# Shaping an antibody interface against a bacterial lipoprotein

A tryptophan on a β-strand lies at the centre of this site, where both antibody chains meet it. The target is a lipoprotein from Gammaproteobacteria, possibly a single domain of it, and the binder is an antibody Fv.

Target sequence: MKKLLAVCVIGLASFLSGCGDDGIYGSYVNKQYGVKLDVQKDVIKFRDSVFTVKEWDESKKPVYIARTQNKDLGSWTFKIEKVKQGVVYQGAVFEKD

Starting design: VH: QVQLVQSGAEVKKPGSSVKVSCKASGYTFTDYGMSWVRQAPGQGLEWIGGILPLFGTTNYNAKFQGRVTITVDKSTTTAYMELSSLRSEDTAVYFCARNLIPSEDAPPDVWGQGTTVTVSS VL: DIQMTQSPSSLSASVGDRVTITCKASQSIDSELAWYQQKPGKAPKFLIYAASNRASGVPDRFSGSGSGTDFTLTISSLQPEDFATYFCQQYYDLPLTFGQGTKLEIK

Predicted starting complex, target first:
Amino acid sequence: MKKLLAVCVIGLASFLSGCGDDGIYGSYVNKQYGVKLDVQKDVIKFRDSVFTVKEWDESKKPVYIARTQNKDLGSWTFKIEKVKQGVVYQGAVFEKD
Amino acid sequence: QVQLVQSGAEVKKPGSSVKVSCKASGYTFTDYGMSWVRQAPGQGLEWIGGILPLFGTTNYNAKFQGRVTITVDKSTTTAYMELSSLRSEDTAVYFCARNLIPSEDAPPDVWGQGTTVTVSS
Amino acid sequence: DIQMTQSPSSLSASVGDRVTITCKASQSIDSELAWYQQKPGKAPKFLIYAASNRASGVPDRFSGSGSGTDFTLTISSLQPEDFATYFCQQYYDLPLTFGQGTKLEIK
């Protein structure tokens, strides 16, 4: 039962699912201080807070911009730069975990 | 209770430097960002820059880039702002302020009492 | 840099009045806007964040609204202690920038 990653459905739906490319998506850690950053299509988790992603803006690569909503903080914009080791957020390097 | 206590007033001559301190207490220092904001007499508020104490990473308003240095001492939970090459237009009250959460662009929520810096010959 | 423009620069009002102060951003800032109250000789006091969320301990006569570029602070029934200067501030992008302030005088 070897599965290729959820057979990419041919057609318009495959363009909406991020089939085959998760360039920014992943779990990252700043190894010096053990701080975690989890970046997914629909949610970002940073330290103890959860942010629901409303929209990604990928027009300024290698910087990815997520407009998010947090129930306590309201609207929140993440600006995350993709680098070879992982990502840079808040001037710190978070390596892919 | 969360508190930011700043160093006392300074009178400086043009061309000199000033270093203002901001002692934080009542919260985990590395869980929040710190901003420095100034207000000239009768004027509005101007963001100078900020620091994330956990990482030591800084961002400066381009207007001050090259003249300002923001630092922290985690062991004393104290932030510092040093402004060099002072001019008369640098006369202002200088505030430290804690950012609401540990994020790059968080709004200041708790403010120090302010430090008056007067630059005159 | 994102410019923040407040209106009016000053106003006079009586106790019990409803007061509205506006703030306009030079570009969309979503809802990443805060409001501050400042009395003479004091540090700013944090009032509102995320355009409409009251900070802890802020009376419910203070309310904020707006998104994109146009924002308002409303005081529904003005009290004597509300005499102050009010500032908006965006935190969508660095540098953090403030409106020039609105001075509210009690008539």
């Amino acid at each position: 039962m070897k599965k290729l990653l959820a057979v990419c459905v041919i057609g318009l739906a495959s363009f909406l699912s991020g089939c085959g490319d998760d360039g920014i998506y992943g779990s990252y850690v700043n190894k010096q201080y053990g701080v975690k950053l989890d970046v997914q299509k629909d949610v970002i988790k940073f330290r103890d807070s959860v942010f629901t992603v409303k929209e990604w803006d990928e027009s300024k690569k290698p910087v990815y911009i997520a407009r998010t909503q947090n129930k306590d903080l309201g609207s929140w914009t993440f600006k995350i730069e993709k680098v070879k080791q992982g990502v840079v957020y808040q001037g710190a390097v978070f390596e892919k975990d | 209770q969360v508190q930011l206590v700043q160093s006392g007033a300074e009178v400086k001559k043009p061309g000199s430097s000033v270093k203002v301190s901001c002692k934080a207490s009542g919260y985990t220092f590395t869980d929040y960002g710190m901003s420095w904001v100034r207000q000239a007499p009768g004027q509005g508020l101007e963001w100078i820059g900020g620091i994330l104490p956990l990482f030591g990473t800084t961002n400066y308003n381009a207007k001050f880039q090259g003249r300002v240095t923001i630092t922290v001492d985690k062991s004393t939970t104290t932030a510092y702002m040093e402004l060099s090459s002072l001019r008369s237009e640098d006369t202002a009250v200088y505030f430290c302020a804690r950012n609401l959460i540990p994020s790059e662009d968080a709004p200041p929520d708790v403010w120090g009492q302010g430090t008056t810096v007067t630059v005159s010959s | 840099d994102i410019q923040m423009t407040q209106s009016p620069s000053s106003l006079s009002a009586s106790v019990g009045d409803r007061v509205t102060i506006t703030c306009k951003a030079s570009q969309s800032i979503d809802s990443e806007l805060a409001w501050y109250q400042q009395k003479p000789g004091k540090a700013p006091k944090f009032l509102i964040y995320a355009a409409s969320n009251r900070a802890s301990g802020v009376p419910d006569r203070f309310s904020g609204s707006g998104s994109g570029t146009d924002f308002t602070l409303t005081i529904s029934s003005l009290q004597p202690e509300d005499f102050a200067t009010y500032f908006c501030q965006q935190y969508y992008d660095l540098p953090l920038t403030f409106g020039q302030g609105t001075k509210l005088e009690i008539k």

All structures and outcomes here are computed predictions, and none is an experimental measurement. Residues are numbered sequentially along each chain, without an antibody numbering scheme. Binder residues are marked heavy or light, and all others belong to the target.

In the starting design, CDR-H3 and the light chain surround that tryptophan, Trp76. CDR-H2 covers a hydrophobic patch formed by Tyr33, Val35, Ala92 and Phe94, while aspartates from both chains pair with the target's arginines and lysines. Each candidate makes one substitution in the running best and is compared with it.

## 1. Heavy I101L

Heavy Ile101, in CDR-H3, rests against Leu73 and Trp76. With leucine in its place, the candidate ranks about the same, and the starting design remains the running best. Leucine keeps these neighbours and also reaches Phe51, so in this setting the two isomers appear to do similar work.

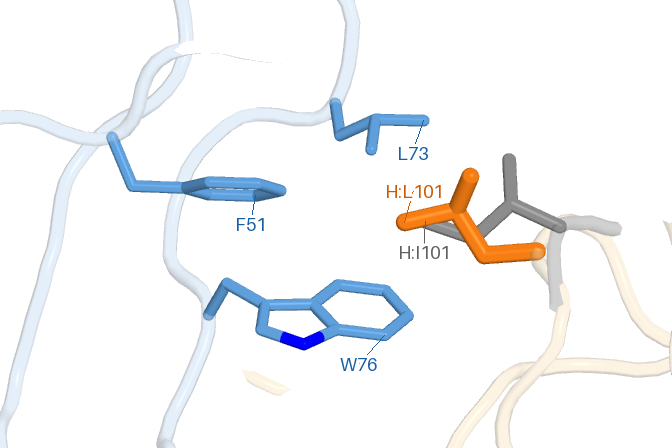
Heavy I101L is shown with the old side chain in gray, the new one in orange, and target Phe51, Leu73 and Trp76 in blue. The close-ups each come from a single predicted structure, whose polar contacts are dashed; only those that persist from model to model count as bonds in the text.

## 2. Heavy P102F

Phenylalanine replaces heavy Pro102, a CDR-H3 residue that lies against Arg47 and hydrogen-bonds to Gln90 through its backbone. The result is a large predicted gain, and this candidate becomes the running best.

The new ring contacts Phe46 as well as Arg47. Hydrogen bonding to Gln90 passes to heavy Ser103 and the backbone of heavy Glu104, while heavy Phe55 loses contact with Asn30. A broad aromatic face probably suits both the neighbouring ring and the long arginine side chain, although removing proline may also let the loop settle differently.

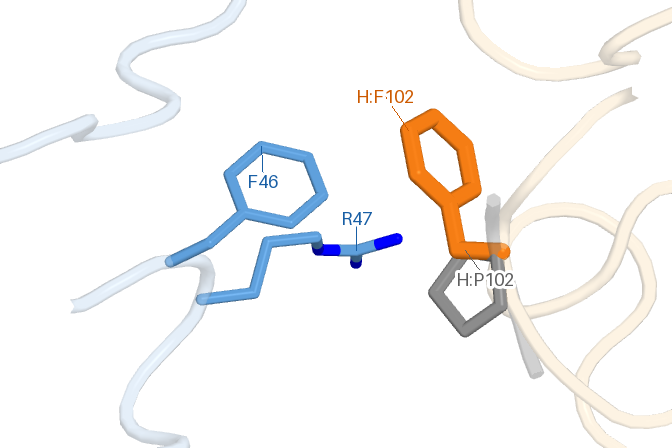
Heavy P102F is shown beside target Phe46 and Arg47.

## 3. Light E32S

Light Glu32, in CDR-L1, lies along Ser75, Trp76 and Thr77, hydrogen-bonding to the backbone and side chain of Thr77. Shortened to serine, it ranks worse, so glutamate stays. Serine only grazes Thr77. Heavy Ser103 also loses contact with Trp76, and heavy Asp105 loses its salt bridge to Lys79. Glutamate's length is probably what brings hydrogen-bond acceptors within reach of this strand.

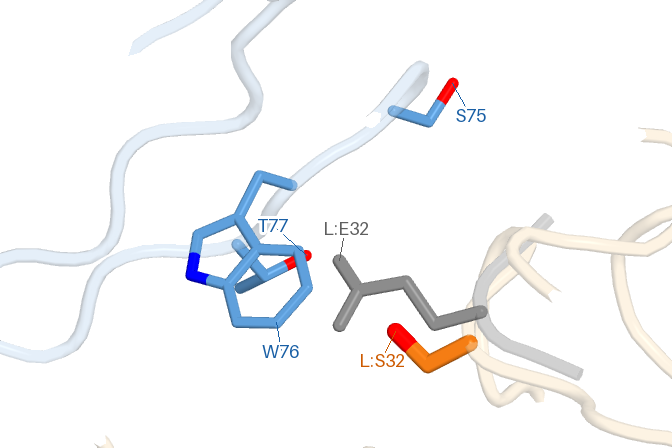
Light E32S appears with target Ser75, Trp76 and Thr77.

## 4. Heavy S103Q

In the running best, heavy Ser103 of CDR-H3 touches Trp76 and hydrogen-bonds to Gln90. Substituting glutamine brings a predicted loss, and serine is retained. Glutamine hydrogen-bonds to Trp76 and Tyr89 and lies against Trp76 and Gln90, while heavy Pro107 also meets Trp76. The hydrogen bond from this position to Gln90 is gone, however, and the new contacts apparently fail to make up for that or for the added bulk.

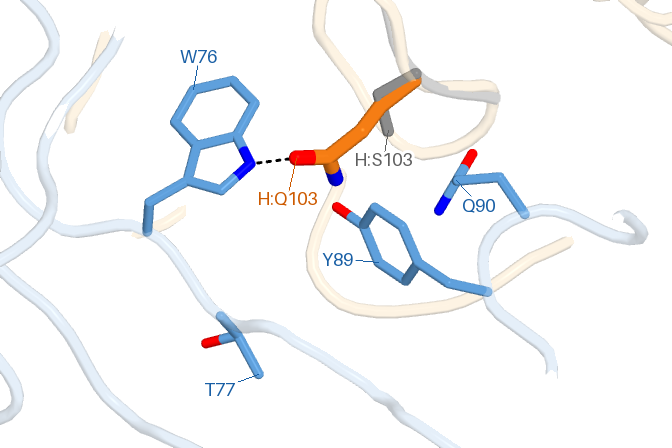
Heavy S103Q is drawn among target Trp76, Thr77, Tyr89 and Gln90.

## 5. Heavy S103I

The same serine, next to Trp76 and bonded to Gln90, now becomes isoleucine. This candidate ranks worse and is set aside. Isoleucine touches both residues, and heavy Glu104 gains contact with Gln90, but a hydrocarbon side chain cannot form a hydrogen bond. As with glutamine, extra packing seems a poor exchange for a small, well-placed hydroxyl.

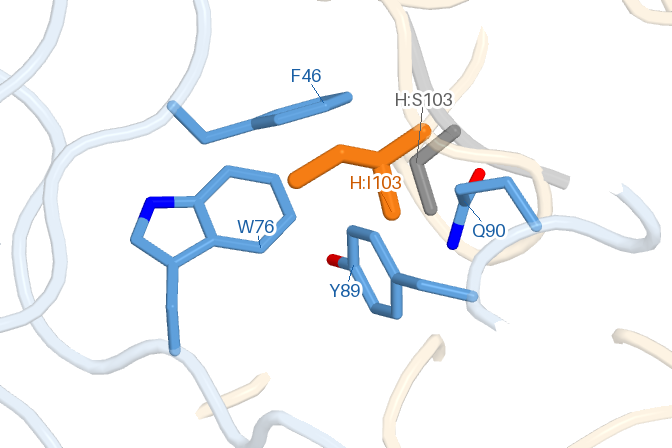
Heavy S103I is shown with target Phe46, Trp76, Tyr89 and Gln90.

## 6. Heavy D31G

Heavy Asp31, in CDR-H1, forms a salt bridge with Arg47. Changing it to glycine gives a predicted loss, so aspartate remains. Glycine makes only faint contact with the arginine, and no other contact changes, leaving the missing charge pair as the likeliest cause.

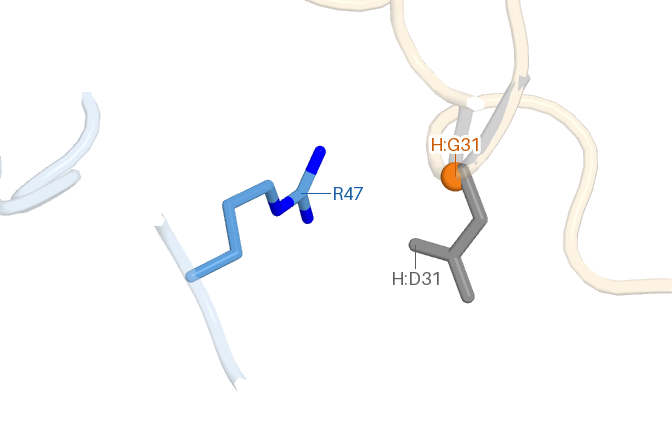
Heavy D31G appears beside target Arg47.

## 7. Heavy F102I

Isoleucine takes the place of heavy Phe102, whose ring meets Phe46 and Arg47. The candidate ranks far worse, and phenylalanine is kept. Isoleucine still reaches Phe46 but loses Arg47, and heavy Phe55 parts from Phe94. Hydrophobicity alone seems insufficient here, since a short, branched side chain lacks the reach and flat face of the ring.

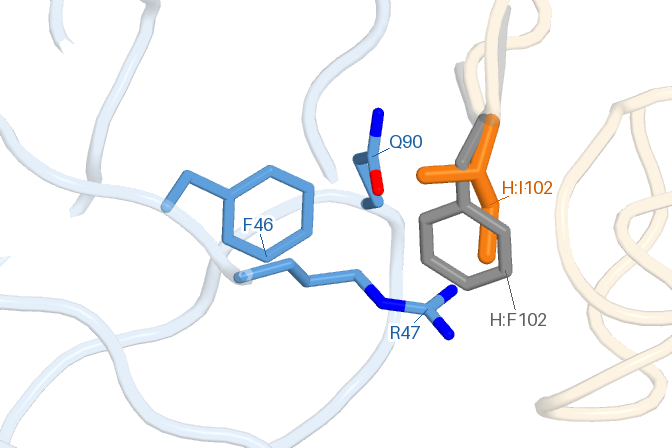
Heavy F102I is drawn with target Phe46, Arg47 and Gln90.

## 8. Light D30S

Light Asp30, in CDR-L1, pairs with the positive charges of Lys54 and Arg67. Serine here leaves the ranking essentially level, and the running best is unchanged. It trades those salt bridges for a hydrogen bond to Ser75, and the bridge from heavy Asp105 to Lys79 also disappears. The new bond may compensate, or these charge pairs may contribute little, as is common where water competes for them.

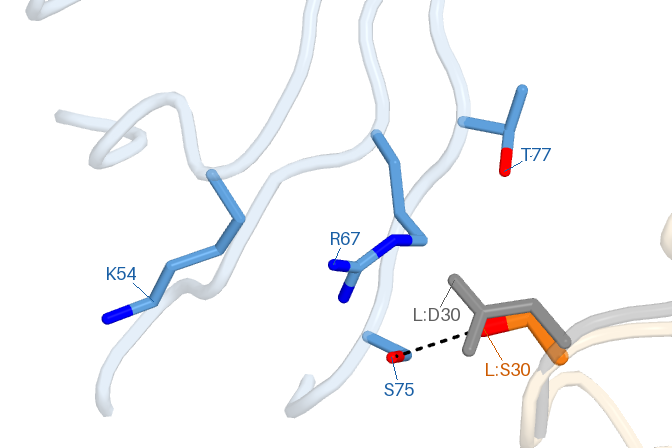
Light D30S is shown near target Lys54, Arg67, Ser75 and Thr77.

## 9. Light Y91W

Light Tyr91, in CDR-L3, sets its ring against Trp76. Enlarging it to tryptophan produces a predicted loss, and the substitution is dropped. The indole still meets Trp76, but heavy Ser103 no longer does, and light Glu32 fits less closely against Thr77. The larger ring probably disturbs its neighbours where the two chains converge.

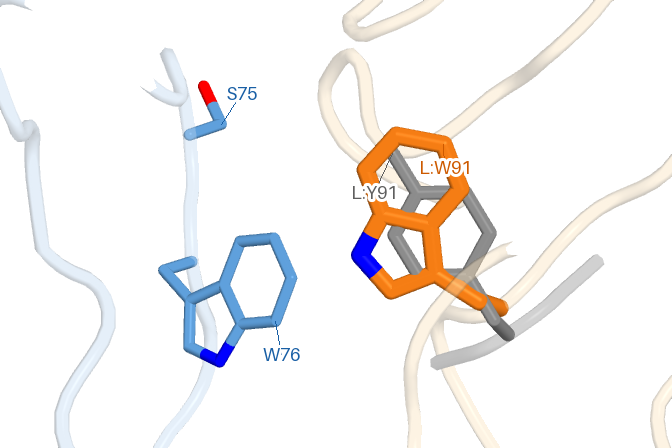
Light Y91W appears with target Ser75 and Trp76.

## 10. Light Y91F

Phenylalanine removes just the hydroxyl from light Tyr91, beside Trp76. The candidate ranks worse, so tyrosine stays. The ring keeps its contact with Trp76 and no other contact changes, so the contacts do not explain this result.

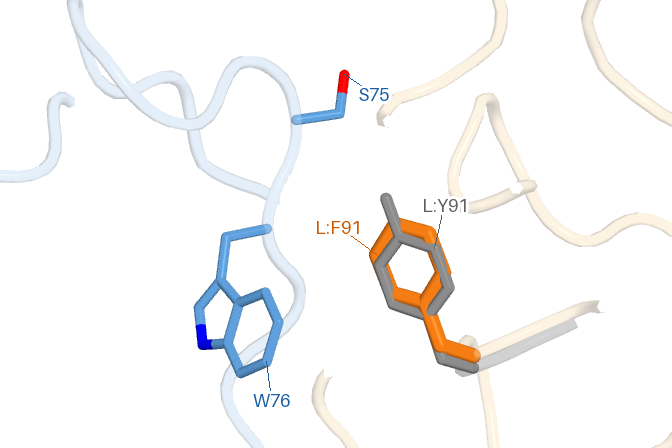
Light Y91F is drawn beside target Ser75 and Trp76.

## 11. Heavy S103D

Aspartate replaces heavy Ser103, which touches Trp76 and hydrogen-bonds to Gln90. A large predicted loss follows, and serine is retained. Aspartate contacts and hydrogen-bonds to Trp76 but, like glutamine and isoleucine, gives up the bond to Gln90. The steeper penalty may reflect the added cost of stripping water from a charge placed against an aromatic ring.

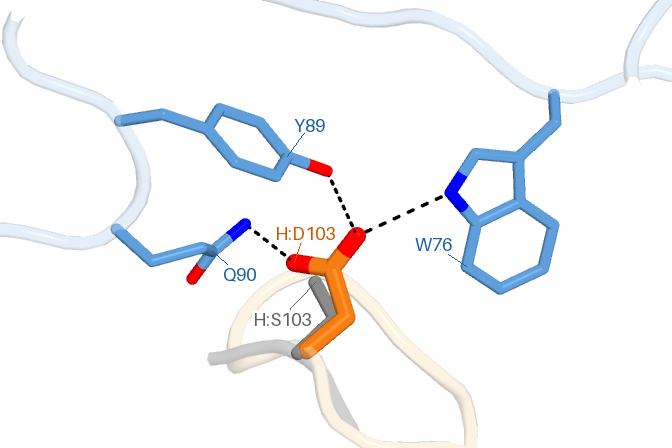
Heavy S103D is shown among target Trp76, Tyr89 and Gln90.

## 12. Light A50F

Light Ala50, in CDR-L2, only brushes Leu73 and Ser75. With phenylalanine there, the design ranks far worse, and alanine remains. The ring gains contact with Ser75, while light Glu32 loses its close fit against Thr77. There is probably too little room for a ring, so a lightly contacting residue need not mark a cavity waiting to be filled.

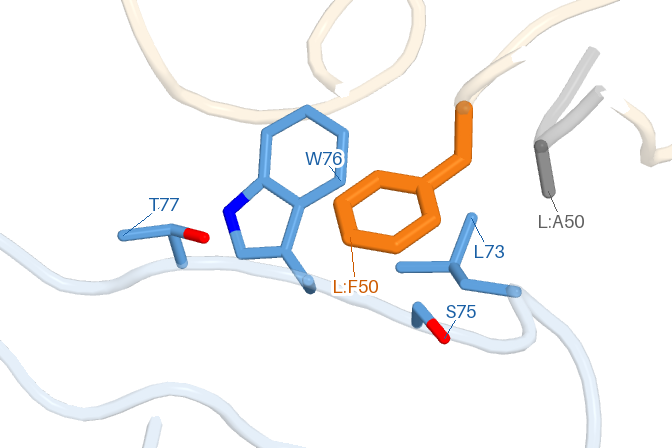
Light A50F appears with target Leu73, Ser75, Trp76 and Thr77.

## 13. Heavy L54I

Heavy Leu54, in CDR-H2, leans on Tyr33. Exchanging it for isoleucine brings a predicted loss, and leucine is kept. Isoleucine merely skims Tyr33, Val35 and Arg47. Farther away, the backbone hydrogen bond to Gln90 shifts from heavy Glu104 to heavy Phe102, and light Glu32 loosens against Thr77. Moving the branch nearer the backbone likely spoils the fit with the tyrosine ring.

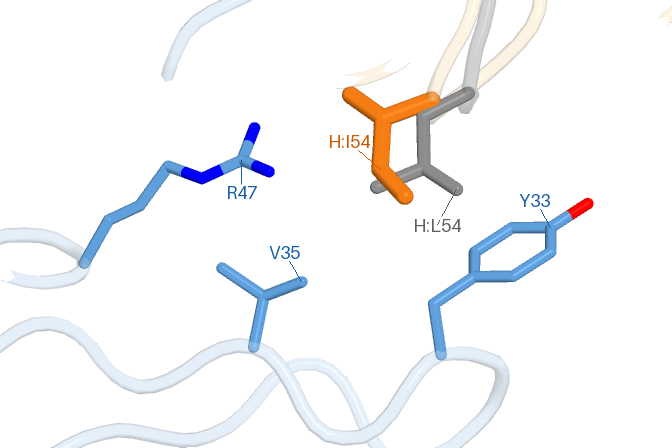
Heavy L54I is drawn with target Tyr33, Val35 and Arg47.

## 14. Heavy F55V

Valine replaces heavy Phe55, the CDR-H2 residue spanning Tyr33, Val35, Ala92 and Phe94. This candidate ranks far worse and is discarded. Valine retains Tyr33 and Ala92 but loses Val35 and Phe94. Heavy Asp105 gains a hydrogen bond to Gln90, which apparently cannot offset leaving so much of the hydrophobic patch uncovered.

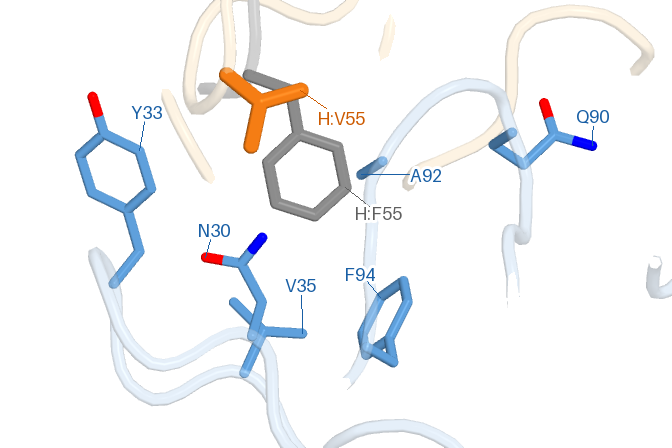
Heavy F55V is shown with target Asn30, Tyr33, Val35, Gln90, Ala92 and Phe94.

## 15. Heavy L54A

Heavy Leu54, resting on Tyr33, is now trimmed to alanine. The predicted loss is large, so leucine stays. Alanine makes a backbone hydrogen bond to Tyr33 but no longer lies against it. Together with the isoleucine result, this suggests that the position needs both the reach and the shape of leucine.

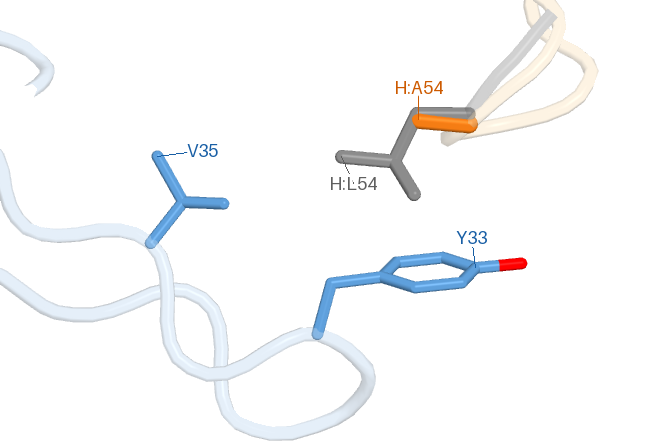
Heavy L54A appears beside target Tyr33 and Val35.

## 16. Heavy F102G

Glycine removes the side chain that heavy Phe102 places against Phe46 and Arg47. The design ranks far worse, and the running best stands. Only glancing contacts with Phe46, Arg47 and Gln90 remain. Heavy Glu104 loses its backbone bond to Gln90, while heavy Phe55 regains Asn30. Since neither glycine nor isoleucine can stand in for phenylalanine, the gain from heavy P102F probably depends on the ring itself, beyond the removal of proline.

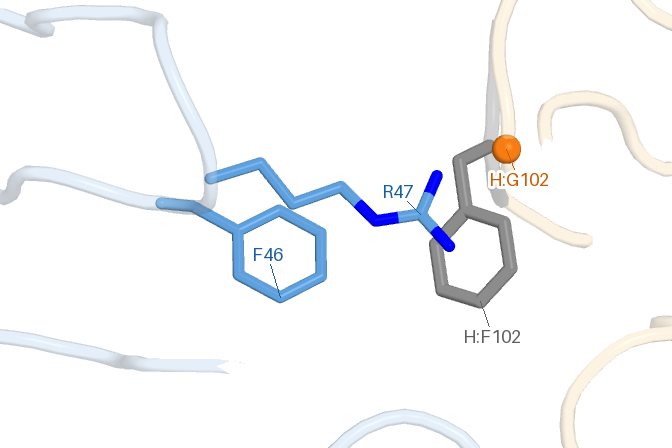
Heavy F102G is drawn beside target Phe46 and Arg47.

## 17. Heavy I101L

Heavy Ile101, still against Leu73 and Trp76, again becomes leucine, this time with heavy Phe102 next to it. The outcome is a large predicted loss, and isoleucine is retained.

Leucine keeps the same partners, but the contacts around it change. Heavy Phe102 gains Phe51 and a backbone bond to Gln90, and heavy Phe55 also meets Gln90. Meanwhile, heavy Ser103 and heavy Glu104 lose their hydrogen bonds to Gln90, and heavy Asp105 loses its bridge to Lys79. A substitution that is neutral beside proline is thus costly beside phenylalanine, perhaps because β-branched isoleucine supports the newer arrangement of the loop.

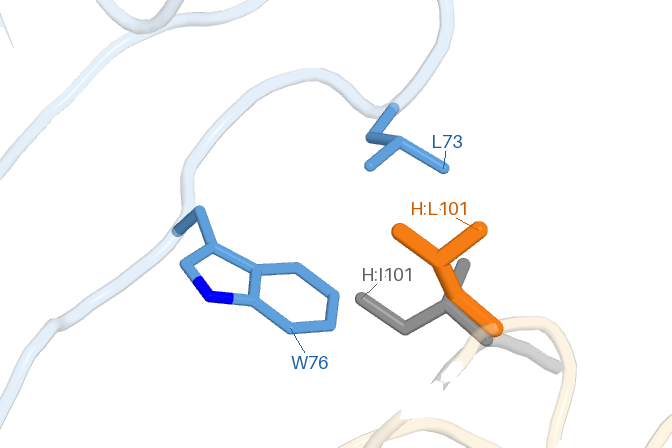
Heavy I101L is shown with target Leu73 and Trp76.

## 18. Heavy E104W

Tryptophan replaces heavy Glu104, a CDR-H3 residue that engages Gln90 through a backbone hydrogen bond. The candidate ranks far better and becomes the running best.

Tryptophan preserves that bond and lies against Gln90 and Gly91, while heavy Asp105 gains a hydrogen bond to Gln90. Because glycine has no side chain, a flat ring can approach this target loop closely. The gain probably comes from adding that surface at a position where only the backbone was engaged, though removing the charge may also contribute.

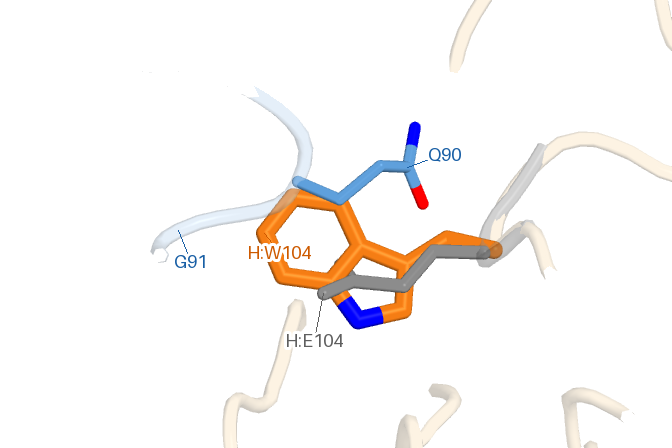
Heavy E104W appears with target Gln90 and Gly91.

## The resulting design

The best design overall is candidate 18, which carries heavy P102F and heavy E104W with an unchanged light chain. It ranks far better than the starting design, and its interface is predicted with confidence.

Final design: VH: QVQLVQSGAEVKKPGSSVKVSCKASGYTFTDYGMSWVRQAPGQGLEWIGGILPLFGTTNYNAKFQGRVTITVDKSTTTAYMELSSLRSEDTAVYFCARNLIFSWDAPPDVWGQGTTVTVSS VL: DIQMTQSPSSLSASVGDRVTITCKASQSIDSELAWYQQKPGKAPKFLIYAASNRASGVPDRFSGSGSGTDFTLTISSLQPEDFATYFCQQYYDLPLTFGQGTKLEIK

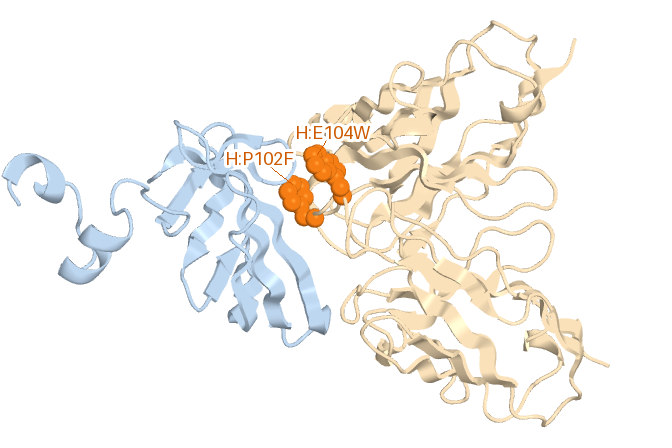
The whole final complex is shown with the target in pale blue, the binder in pale orange, and the side chains that differ from the start as orange spheres.

## What this target wants from a binder

The predictions favor large aromatic side chains at three places: heavy Phe102 against Phe46 and Arg47, heavy Trp104 over Gln90 and Gly91, and heavy Phe55 across Tyr33, Val35, Ala92 and Phe94. Heavy Leu54 adds a nonpolar side chain of suitable reach and shape at Tyr33.

Around Trp76, they favor a precise fit from β-branched heavy Ile101, light Tyr91 with its hydroxyl, and small, neutral heavy Ser103, which also bonds to Gln90. Among the charged residues, light Glu32 is preferred for its reach to Thr77 and heavy Asp31 for its pairing with Arg47, whereas light Asp30 can give way to serine with little predicted effect.

The predictions disfavor shrinking the hydrophobic anchors, adding bulk at light Ala50 or light Tyr91, and putting a larger or negatively charged residue in place of heavy Ser103. They also argue against assuming that a conservative substitution stays harmless once its neighbour has changed.